Designing a minibinder against a clostridial MpsC domain protein

The target is the Na+-translocating membrane potential-generating system MpsC domain-containing protein from Clostridia, or possibly one domain of it.

Target sequence: MKHLRKRICKIIDELVNYMLSIEATNINVNIENKADHYIITIKSDYSEEKYKRIEKLMRALTSPKTEEIEEYYWELTGESDTDTELYLVGMMVDKSEISIVDNMLELKLYKCK

Starting binder: NNLELFKAMVEFAVELASQGESKPVTLIIEIPKKDGEISEPKLFYDDKEFSAEELKEAFKEFVKNQ

Predicted structure:
Amino acid sequence: MKHLRKRICKIIDELVNYMLSIEATNINVNIENKADHYIITIKSDYSEEKYKRIEKLMRALTSPKTEEIEEYYWELTGESDTDTELYLVGMMVDKSEISIVDNMLELKLYKCK
Amino acid sequence: NNLELFKAMVEFAVELASQGESKPVTLIIEIPKKDGEISEPKLFYDDKEFSAEELKEAFKEFVKNQ
Repeated sequence: MKHLRKRICKIIDELVNYMLSIEATNINVNIENKADHYIITIKSDYSEEKYKRIEKLMRALTSPKTEEIEEYYWELTGESDTDTELYLVGMMVDKSEISIVDNMLELKLYKCK
Repeated sequence: NNLELFKAMVEFAVELASQGESKPVTLIIEIPKKDGEISEPKLFYDDKEFSAEELKEAFKEFVKNQ
């Protein structure tokens, strides 16, 4: 139980660091405890200048987990530490969803207990 | 500083959420464009905002019971 809570805290820290790196001015973090998993949802605005960086990350997180994912990982490693750390966190949770709705970025992460 | 307060509030929020199936816990950070300083973070549980005093008291009890 303590290790899981510490991992969730680290996930949230990395998500917030990412949102700050895309120049968010409002960040909303929601934590839901379900019977067999946690749902962590983070929403924020972002700077228009950062859109291409966000689009790259969205492609990496929604691509099939194959050699193509490895290629996206190599690209992310060359851009910034926050992009790389967020991608790795996404690979360590059980499910991740990323989308943009009304110019708001939303990440939803599912972590089994 | 407010970022450090936010990190402490994350720990409290995760603990609060972990006490069985509960209502969602929401944390909010605002960064006003003009000064760039993060504002005092807000925590919502059961659709109610907790004041800084309520958070301090809850955190004291949390640490005391650990």

Every structure and binding effect described here is a computed prediction, not a measurement.

Step 1. Problem: The starting binder is the baseline. Its E21 grazes target N33, K34 and A35, its I28 grazes target N26, I27 and N28, and its I31 rests against target L20, T25 and I27. Is a variant with E21→P, I28→T and I31→V predicted to bind better or worse? Solution: Neither; it is about the same. P21 and T28 stay peripheral. V31 loses target L20 and I27 but keeps its backbone hydrogen bond to target T25, which may matter more.

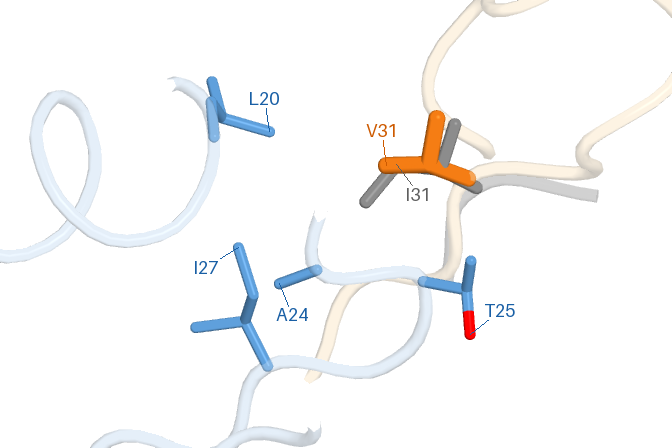
I31→V beside target L20, A24, T25 and I27, with the old side chain gray, the new one orange and target residues blue. Each close-up shows one of several predicted models, with close polar atoms joined by dashes; the text follows the consensus of the predictions, so the two can differ.

Step 2. Problem: Binder E21 lies in a loop, just within reach of target N33, K34 and A35. Do the predictions advise against E21→R? Solution: Not necessarily; it is neutral. R21 makes no lasting contact, so its charge probably matters little.

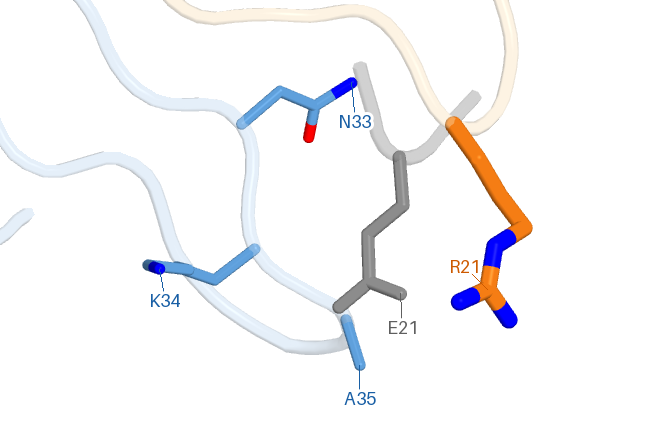
E21→R near target N33, K34 and A35.

Step 3. Problem: Binder S18, in the first helix, leans on target R5, and binder I31 meets target L20, T25 and I27. Do S18→A and I31→P undermine predicted binding? Solution: No, the variant keeps pace. A18 still meets target R5. P31, lacking an amide hydrogen, gives up the backbone bond to target T25 but touches it and L20. Even that bond seems dispensable here.

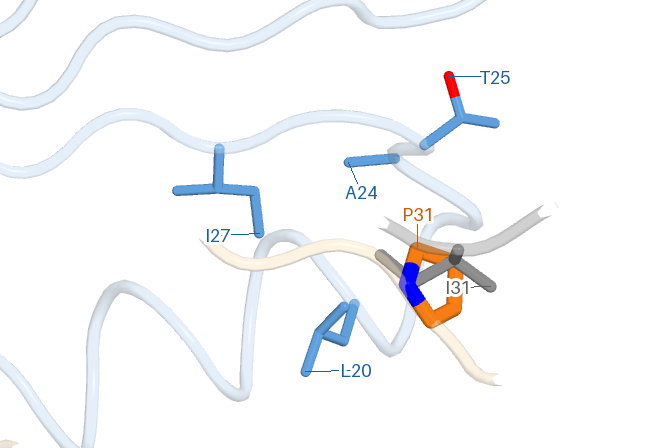
I31→P with target L20, A24, T25 and I27.

Step 4. Problem: Binder A13 skims target I31, binder G20 skims target N33, and binder I31 covers target L20, T25 and I27. Is modelled binding impaired by A13→I, G20→L and I31→V? Solution: No, it is preserved. Binder I13 now presses on target I31, L20 stays marginal, and V31 retains target L20 and T25. Small gains and losses may cancel.

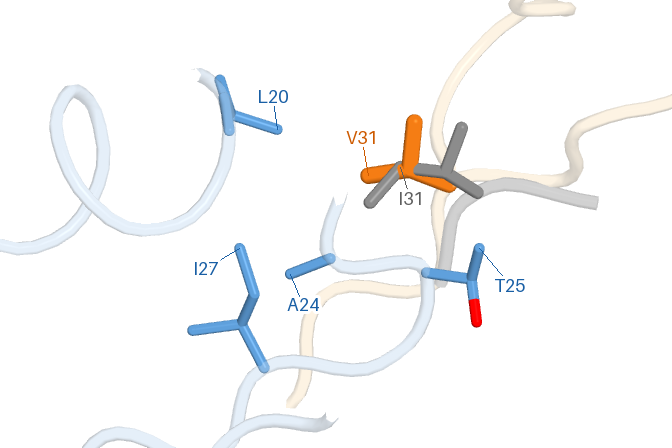
I31→V against target L20, A24, T25 and I27.

Step 5. Problem: Binder K7 has no regular partner, V10 sits on target C9 and I12, and V25, in the first strand, pairs its backbone with target I31. Are K7→E, V10→A and V25→N tolerated without loss of predicted affinity? Solution: No, affinity is lost. E7 is unengaged, A10 keeps the same neighbours, and N25 adds a hydrogen bond to target N30. Giving up both valines may thin the hydrophobic packing, though no single change can be blamed.

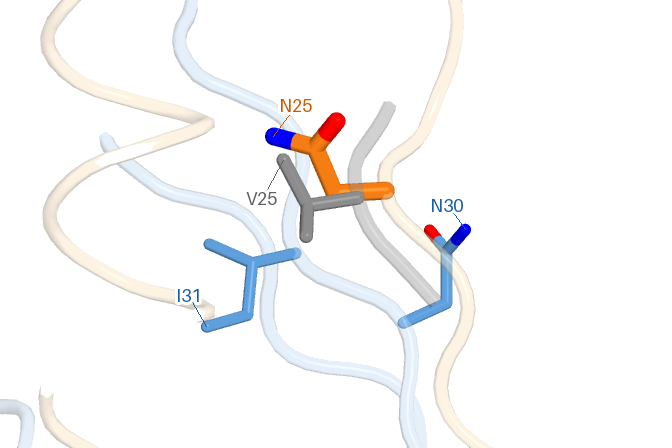
V25→N beside target N30 and I31.

Step 6. Problem: Binder A13 lightly touches target I31, S18 meets target R5, and K33 lies against target T25. Would a variant with A13→K, S18→F and K33→Y be expected to bind better or worse? Solution: Far worse. No reliable bound arrangement emerges, so the new contacts are unknown. A charge near hydrophobic target I31 or a bulky ring near target R5 could be responsible.

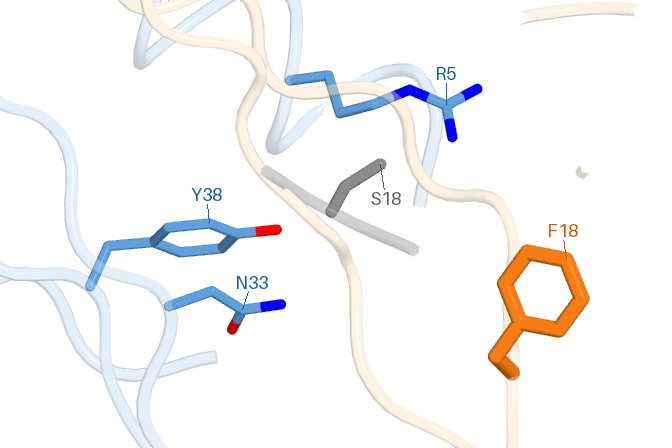
S18→F near target R5, N33 and Y38, with the variant overlaid on the baseline's pose.

Step 7. Problem: Binder S18 contacts target R5, loop residue P24 contacts target E32, and terminal Q66 is free of the target. Should S18→N, P24→Y and Q66→W be avoided? Solution: As a set, yes; predicted binding drops. N18 adds a hydrogen bond to target Y38, Y24 still meets target E32, and W66 finds no partner. These contacts do not explain the drop.

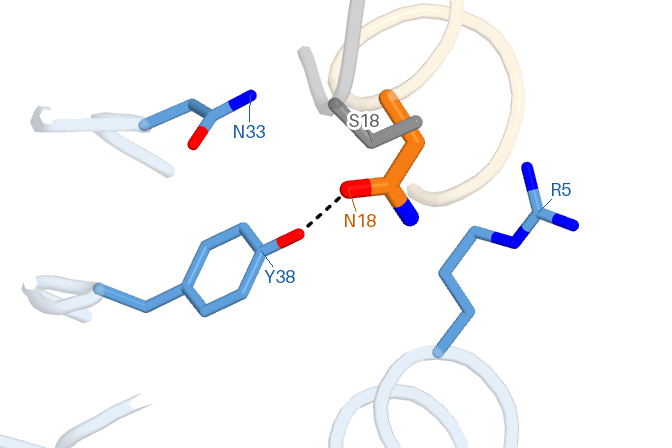
S18→N with target R5, N33 and Y38.

Step 8. Problem: Binder A13 and S22 brush target I31 and N33 respectively, while P24 rests on target E32. Do A13→V, S22→F and P24→Y undermine the baseline's predicted binding? Solution: Yes, they weaken it. V13 stays marginal, F22 gains a backbone hydrogen bond to target N33, and Y24 keeps target E32. P24→Y also appears in step 7, so proline's rigidity may help set up the following strand, but the change is never isolated.

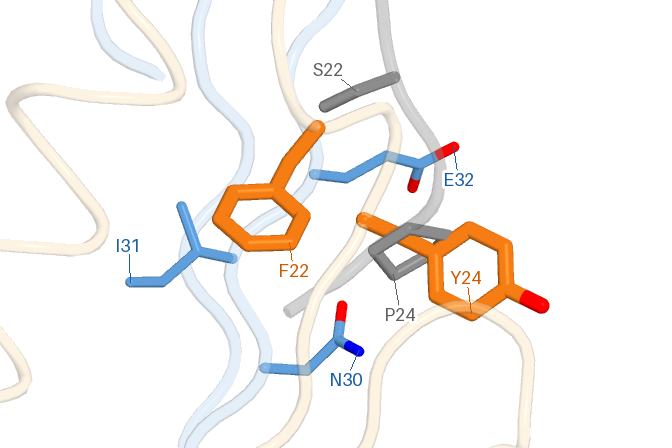
P24→Y and S22→F beside target N30, I31 and E32.

Step 9. Problem: In the binder's first strand, I28 skirts target N26, I27 and N28, and E30 skirts target T25 and N26. Is computed binding impaired by I28→L and E30→D? Solution: No, it holds steady. L28 settles against target N28 and D30 hydrogen-bonds to target N26. These contacts are probably too exposed to add much. The starting binder remains the baseline.

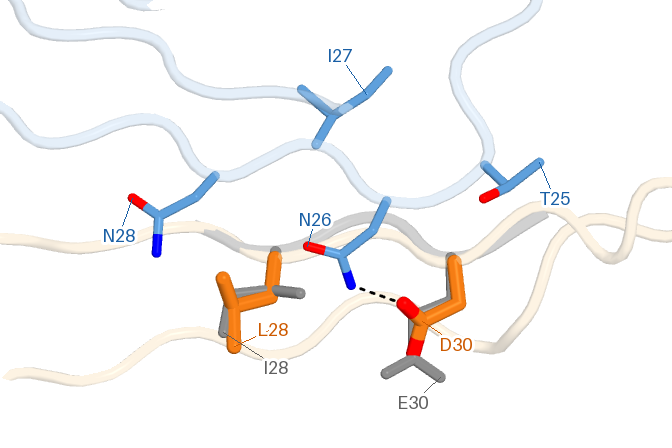
I28→L and E30→D along target T25, N26, I27 and N28.

Step 10. Problem: Binder V10 meets C9 and I12 on the target's helix, and binder L27 pairs its backbone with target V29. Are V10→L and L27→I tolerated without loss of predicted affinity? Solution: Yes, and affinity even improves, making this the new baseline. Both keep their partners, and binder K7 gains a salt bridge to target D13. Leucine generally suits helices and isoleucine strands, and L10 may fill more space, but their contributions cannot be separated.

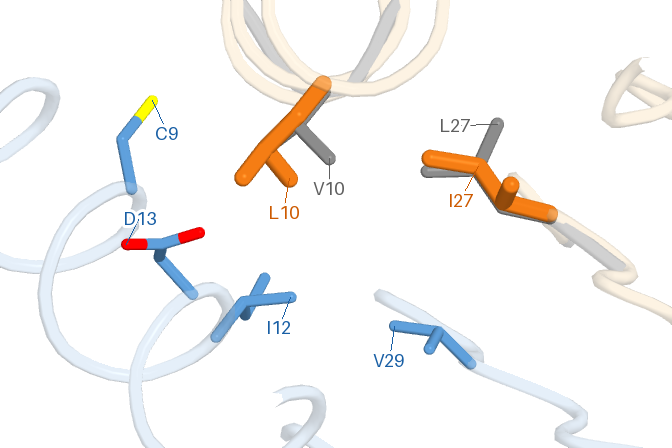
V10→L and L27→I with target C9, I12, D13 and V29.

Step 11. Problem: Binder V14 nestles among target R5, I8 and C9. Binder I29 touches target V16 and pairs its backbone with target I27. Is a variant with V14→I and I29→M predicted to bind better or worse? Solution: Far worse. I14 keeps its neighbours, M29 shifts from target V16 onto target I27, and binder S18 loses target R5. The larger or longer side chains may upset a close fit.

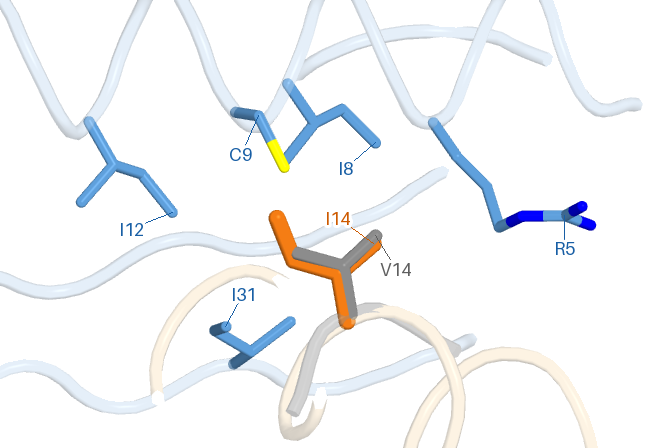
V14→I among target R5, I8, C9, I12 and I31.

Step 12. Problem: Binder E15, in the first helix, forms a salt bridge with target R5. Should E15→D be avoided? Solution: No, it boosts predicted binding and joins the baseline. D15 keeps the bridge, although binder K7 loses its own to target D13. The shorter side chain may hold the arginine with less flexibility to surrender.

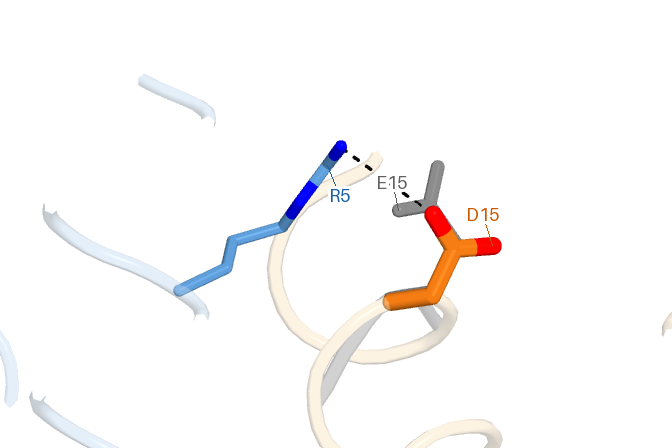
E15→D facing target R5.

Step 13. Problem: Binder F12, in the first helix, and P41, in the second strand, have no stable target contact, while Q19 brushes target N33. Do F12→L, Q19→K and P41→V undermine what the baseline does well? Solution: No, they are predicted to build on it, and all are carried forward. None of the new residues engages the target consistently. The benefit may come through the binder's own fold, since valine, for example, suits a strand better than proline does.

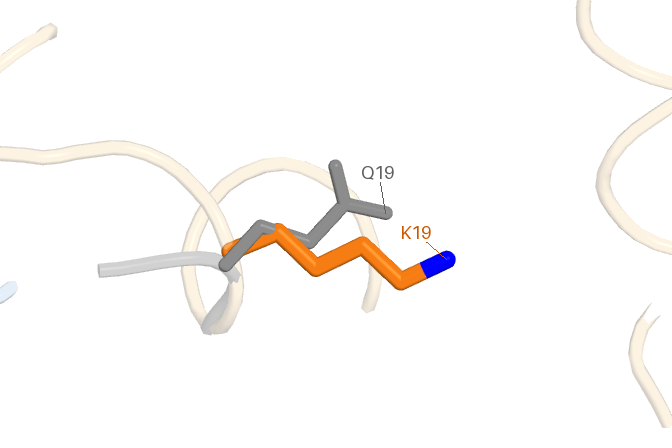
Q19→K, with no target residue near enough to draw.

Step 14. Problem: Binder S18 now touches target R5 and makes a backbone hydrogen bond to target N33. Binder V25 pairs with target I31, and T26 hydrogen-bonds to target N30. Is modelled binding impaired by S18→V, V25→Y and T26→Y? Solution: Yes, severely. V18 loses both interactions and only grazes the target. Y25 keeps the pairing, while Y26 lies against target N30 without the hydrogen bond. Added bulk and lost polar bonds may both contribute.

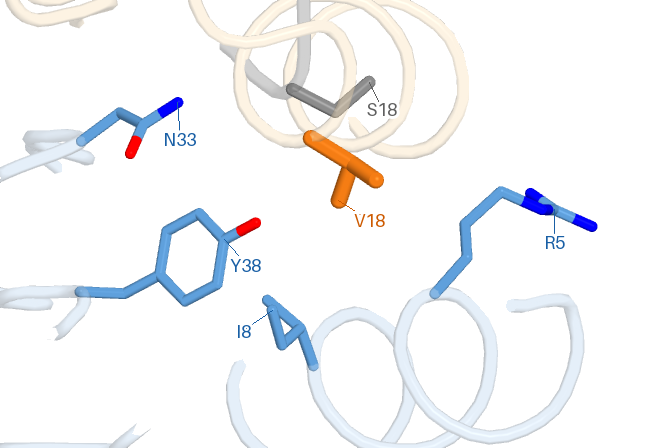
S18→V near target R5, I8, N33 and Y38.

Step 15. Problem: Binder F6 rests on target V16, A13 skims target I31, and V14 sits among target R5, I8 and C9. Are F6→L, A13→V and V14→T tolerated without loss of predicted affinity? Solution: No, much affinity is lost. L6 hardly reaches target V16, while V13 and T14 keep their neighbours. Binder L10 loses target C9, and binder A17 loses target I31. A smaller residue at 6 and a hydroxyl at 14 plausibly loosen the helix's hydrophobic face.

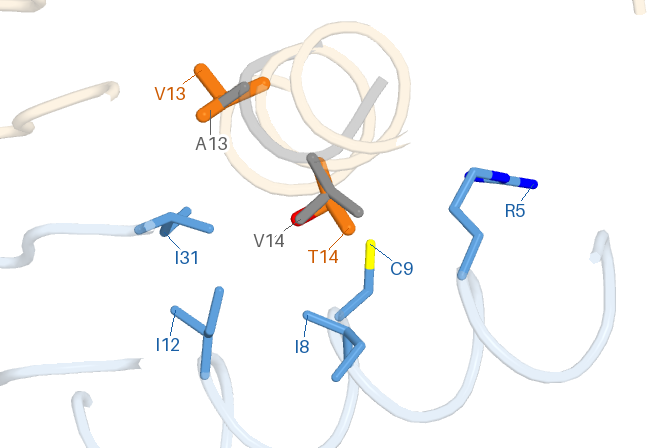
V14→T and A13→V with target R5, I8, C9, I12 and I31.

Step 16. Problem: Binder V25 pairs its backbone with target I31. Would a V25→I variant be expected to bind better or worse? Solution: Far worse, from this change alone. The pairing survives, but binder A17 no longer rests on target I31. The extra carbon may crowd the junction of the binder's helix and strand. Together with steps 5 and 14, this suggests a site closely fitted to valine.

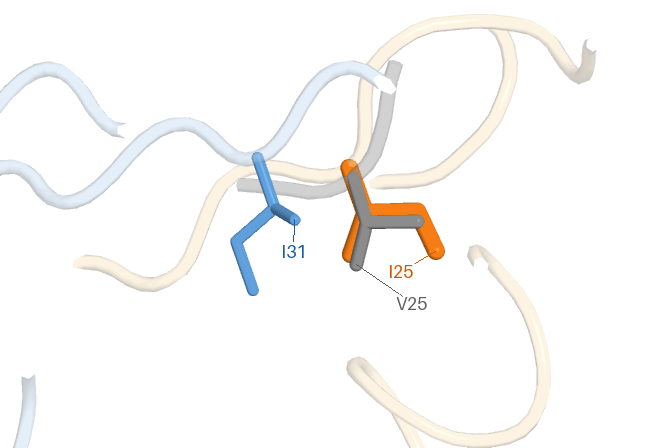
V25→I beside target I31.

Step 17. Problem: Binder E11, in the first helix, only just reaches target C9. Do the predictions advise against E11→R? Solution: Not necessarily; it is neutral, and the baseline stays. R11 touches target C9 just as lightly, so this position seems indifferent to the sign of its charge.

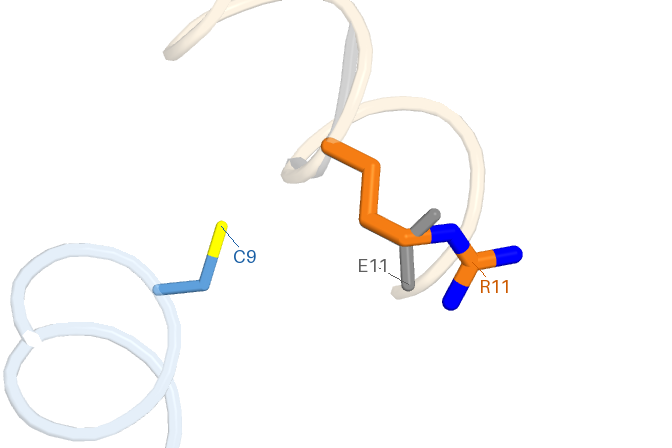
E11→R near target C9.

Step 18. Problem: Binder I29 rests on target V16 and I27, E30 brushes target T25 and N26, and binder I31 covers target L20, T25 and I27. Do I29→Q, E30→N and I31→L undermine predicted binding? Solution: Yes, badly. Q29 keeps only its backbone pairing, L31 keeps only target T25, and N30 hydrogen-bonds to target N26. Binder L10 also slips off target C9 and D13. Since positions 30 and 31 accept other changes, polar Q29 facing a hydrophobic patch is the likeliest cause.

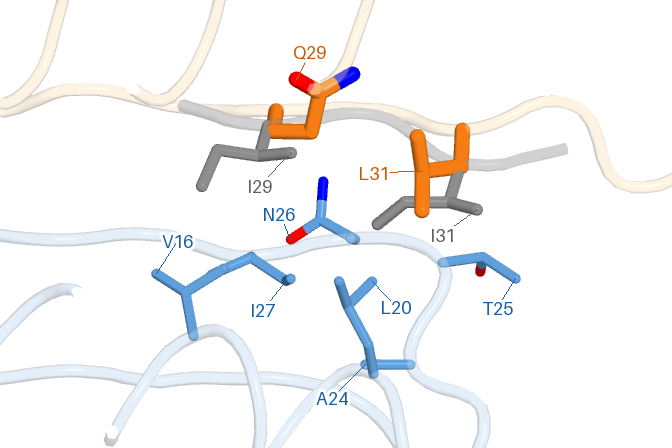
I31→L and I29→Q with target V16, L20, A24, T25, N26 and I27.

Step 19. Problem: In a binder loop, G20 has no regular partner and S22 grazes target N33. Binder T26 hydrogen-bonds to target N30. Is computed binding impaired by G20→N, S22→D and T26→I? Solution: Yes, it is impaired. N20 brushes target N33. D22 gains a backbone bond to target N33 and a salt bridge to target K34, but sits near the like-charged target E32. I26 touches target N30 without a hydrogen bond. That loss, or the repulsion, may outweigh the gains.

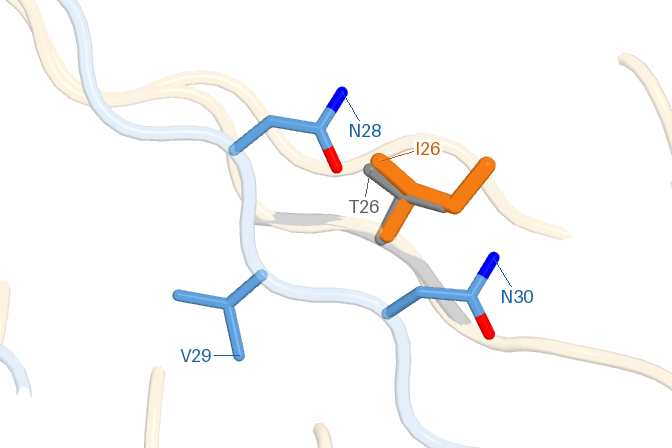
T26→I beside target N28, V29 and N30.

The best design is the baseline from step 13, carrying V10→L, F12→L, E15→D, Q19→K, L27→I and P41→V. Its modelled interface is confident, and it is predicted to bind far better than the starting binder.

Final binder: NNLELFKAMLELAVDLASKGESKPVTIIIEIPKKDGEISEVKLFYDDKEFSAEELKEAFKEFVKNQ

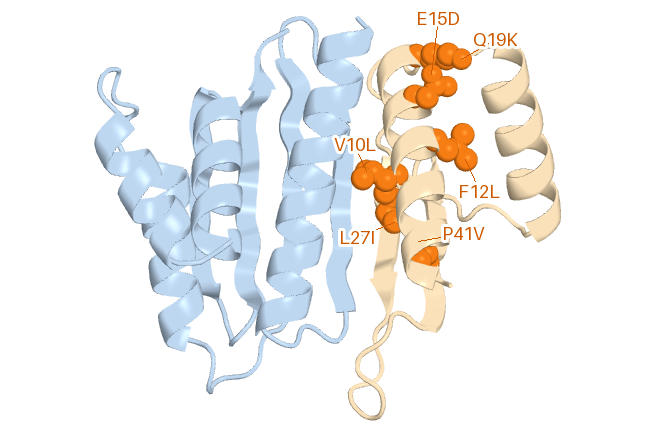
The final complex, with the target pale blue, the binder pale orange and side chains that differ from the start as orange spheres.

For this target, the predictions favor a binder that lays a helix against the target's helix and pairs a strand with the target's strand. On the binder's helix, they favor hydrophobic side chains of the right size: F6 on target V16, L10 on target C9, I12 and D13, V14 among target R5, I8 and C9, and A17 on target I31. Near target R5, they favor a small residue at 18 and aspartate over glutamate at 15.

Along the binder's strand, V25, I27 and I29 pair their backbones with target I31, V29 and I27 respectively. The predictions favor valine at 25, a hydrogen-bonding threonine at 26 for target N30, and isoleucine at 29 against target V16 and I27. Binder positions 11, 21, 28, 30 and 31 have some latitude.

The predictions argue most directly against even a slight enlargement of binder V25. Less certainly, because these changes come in groups, they discourage bulk at 18, polar residues at 14 or 29, and replacing P24 or T26. Extra contacts at the rim bring no clear predicted gain, so the close fit of the centre comes first.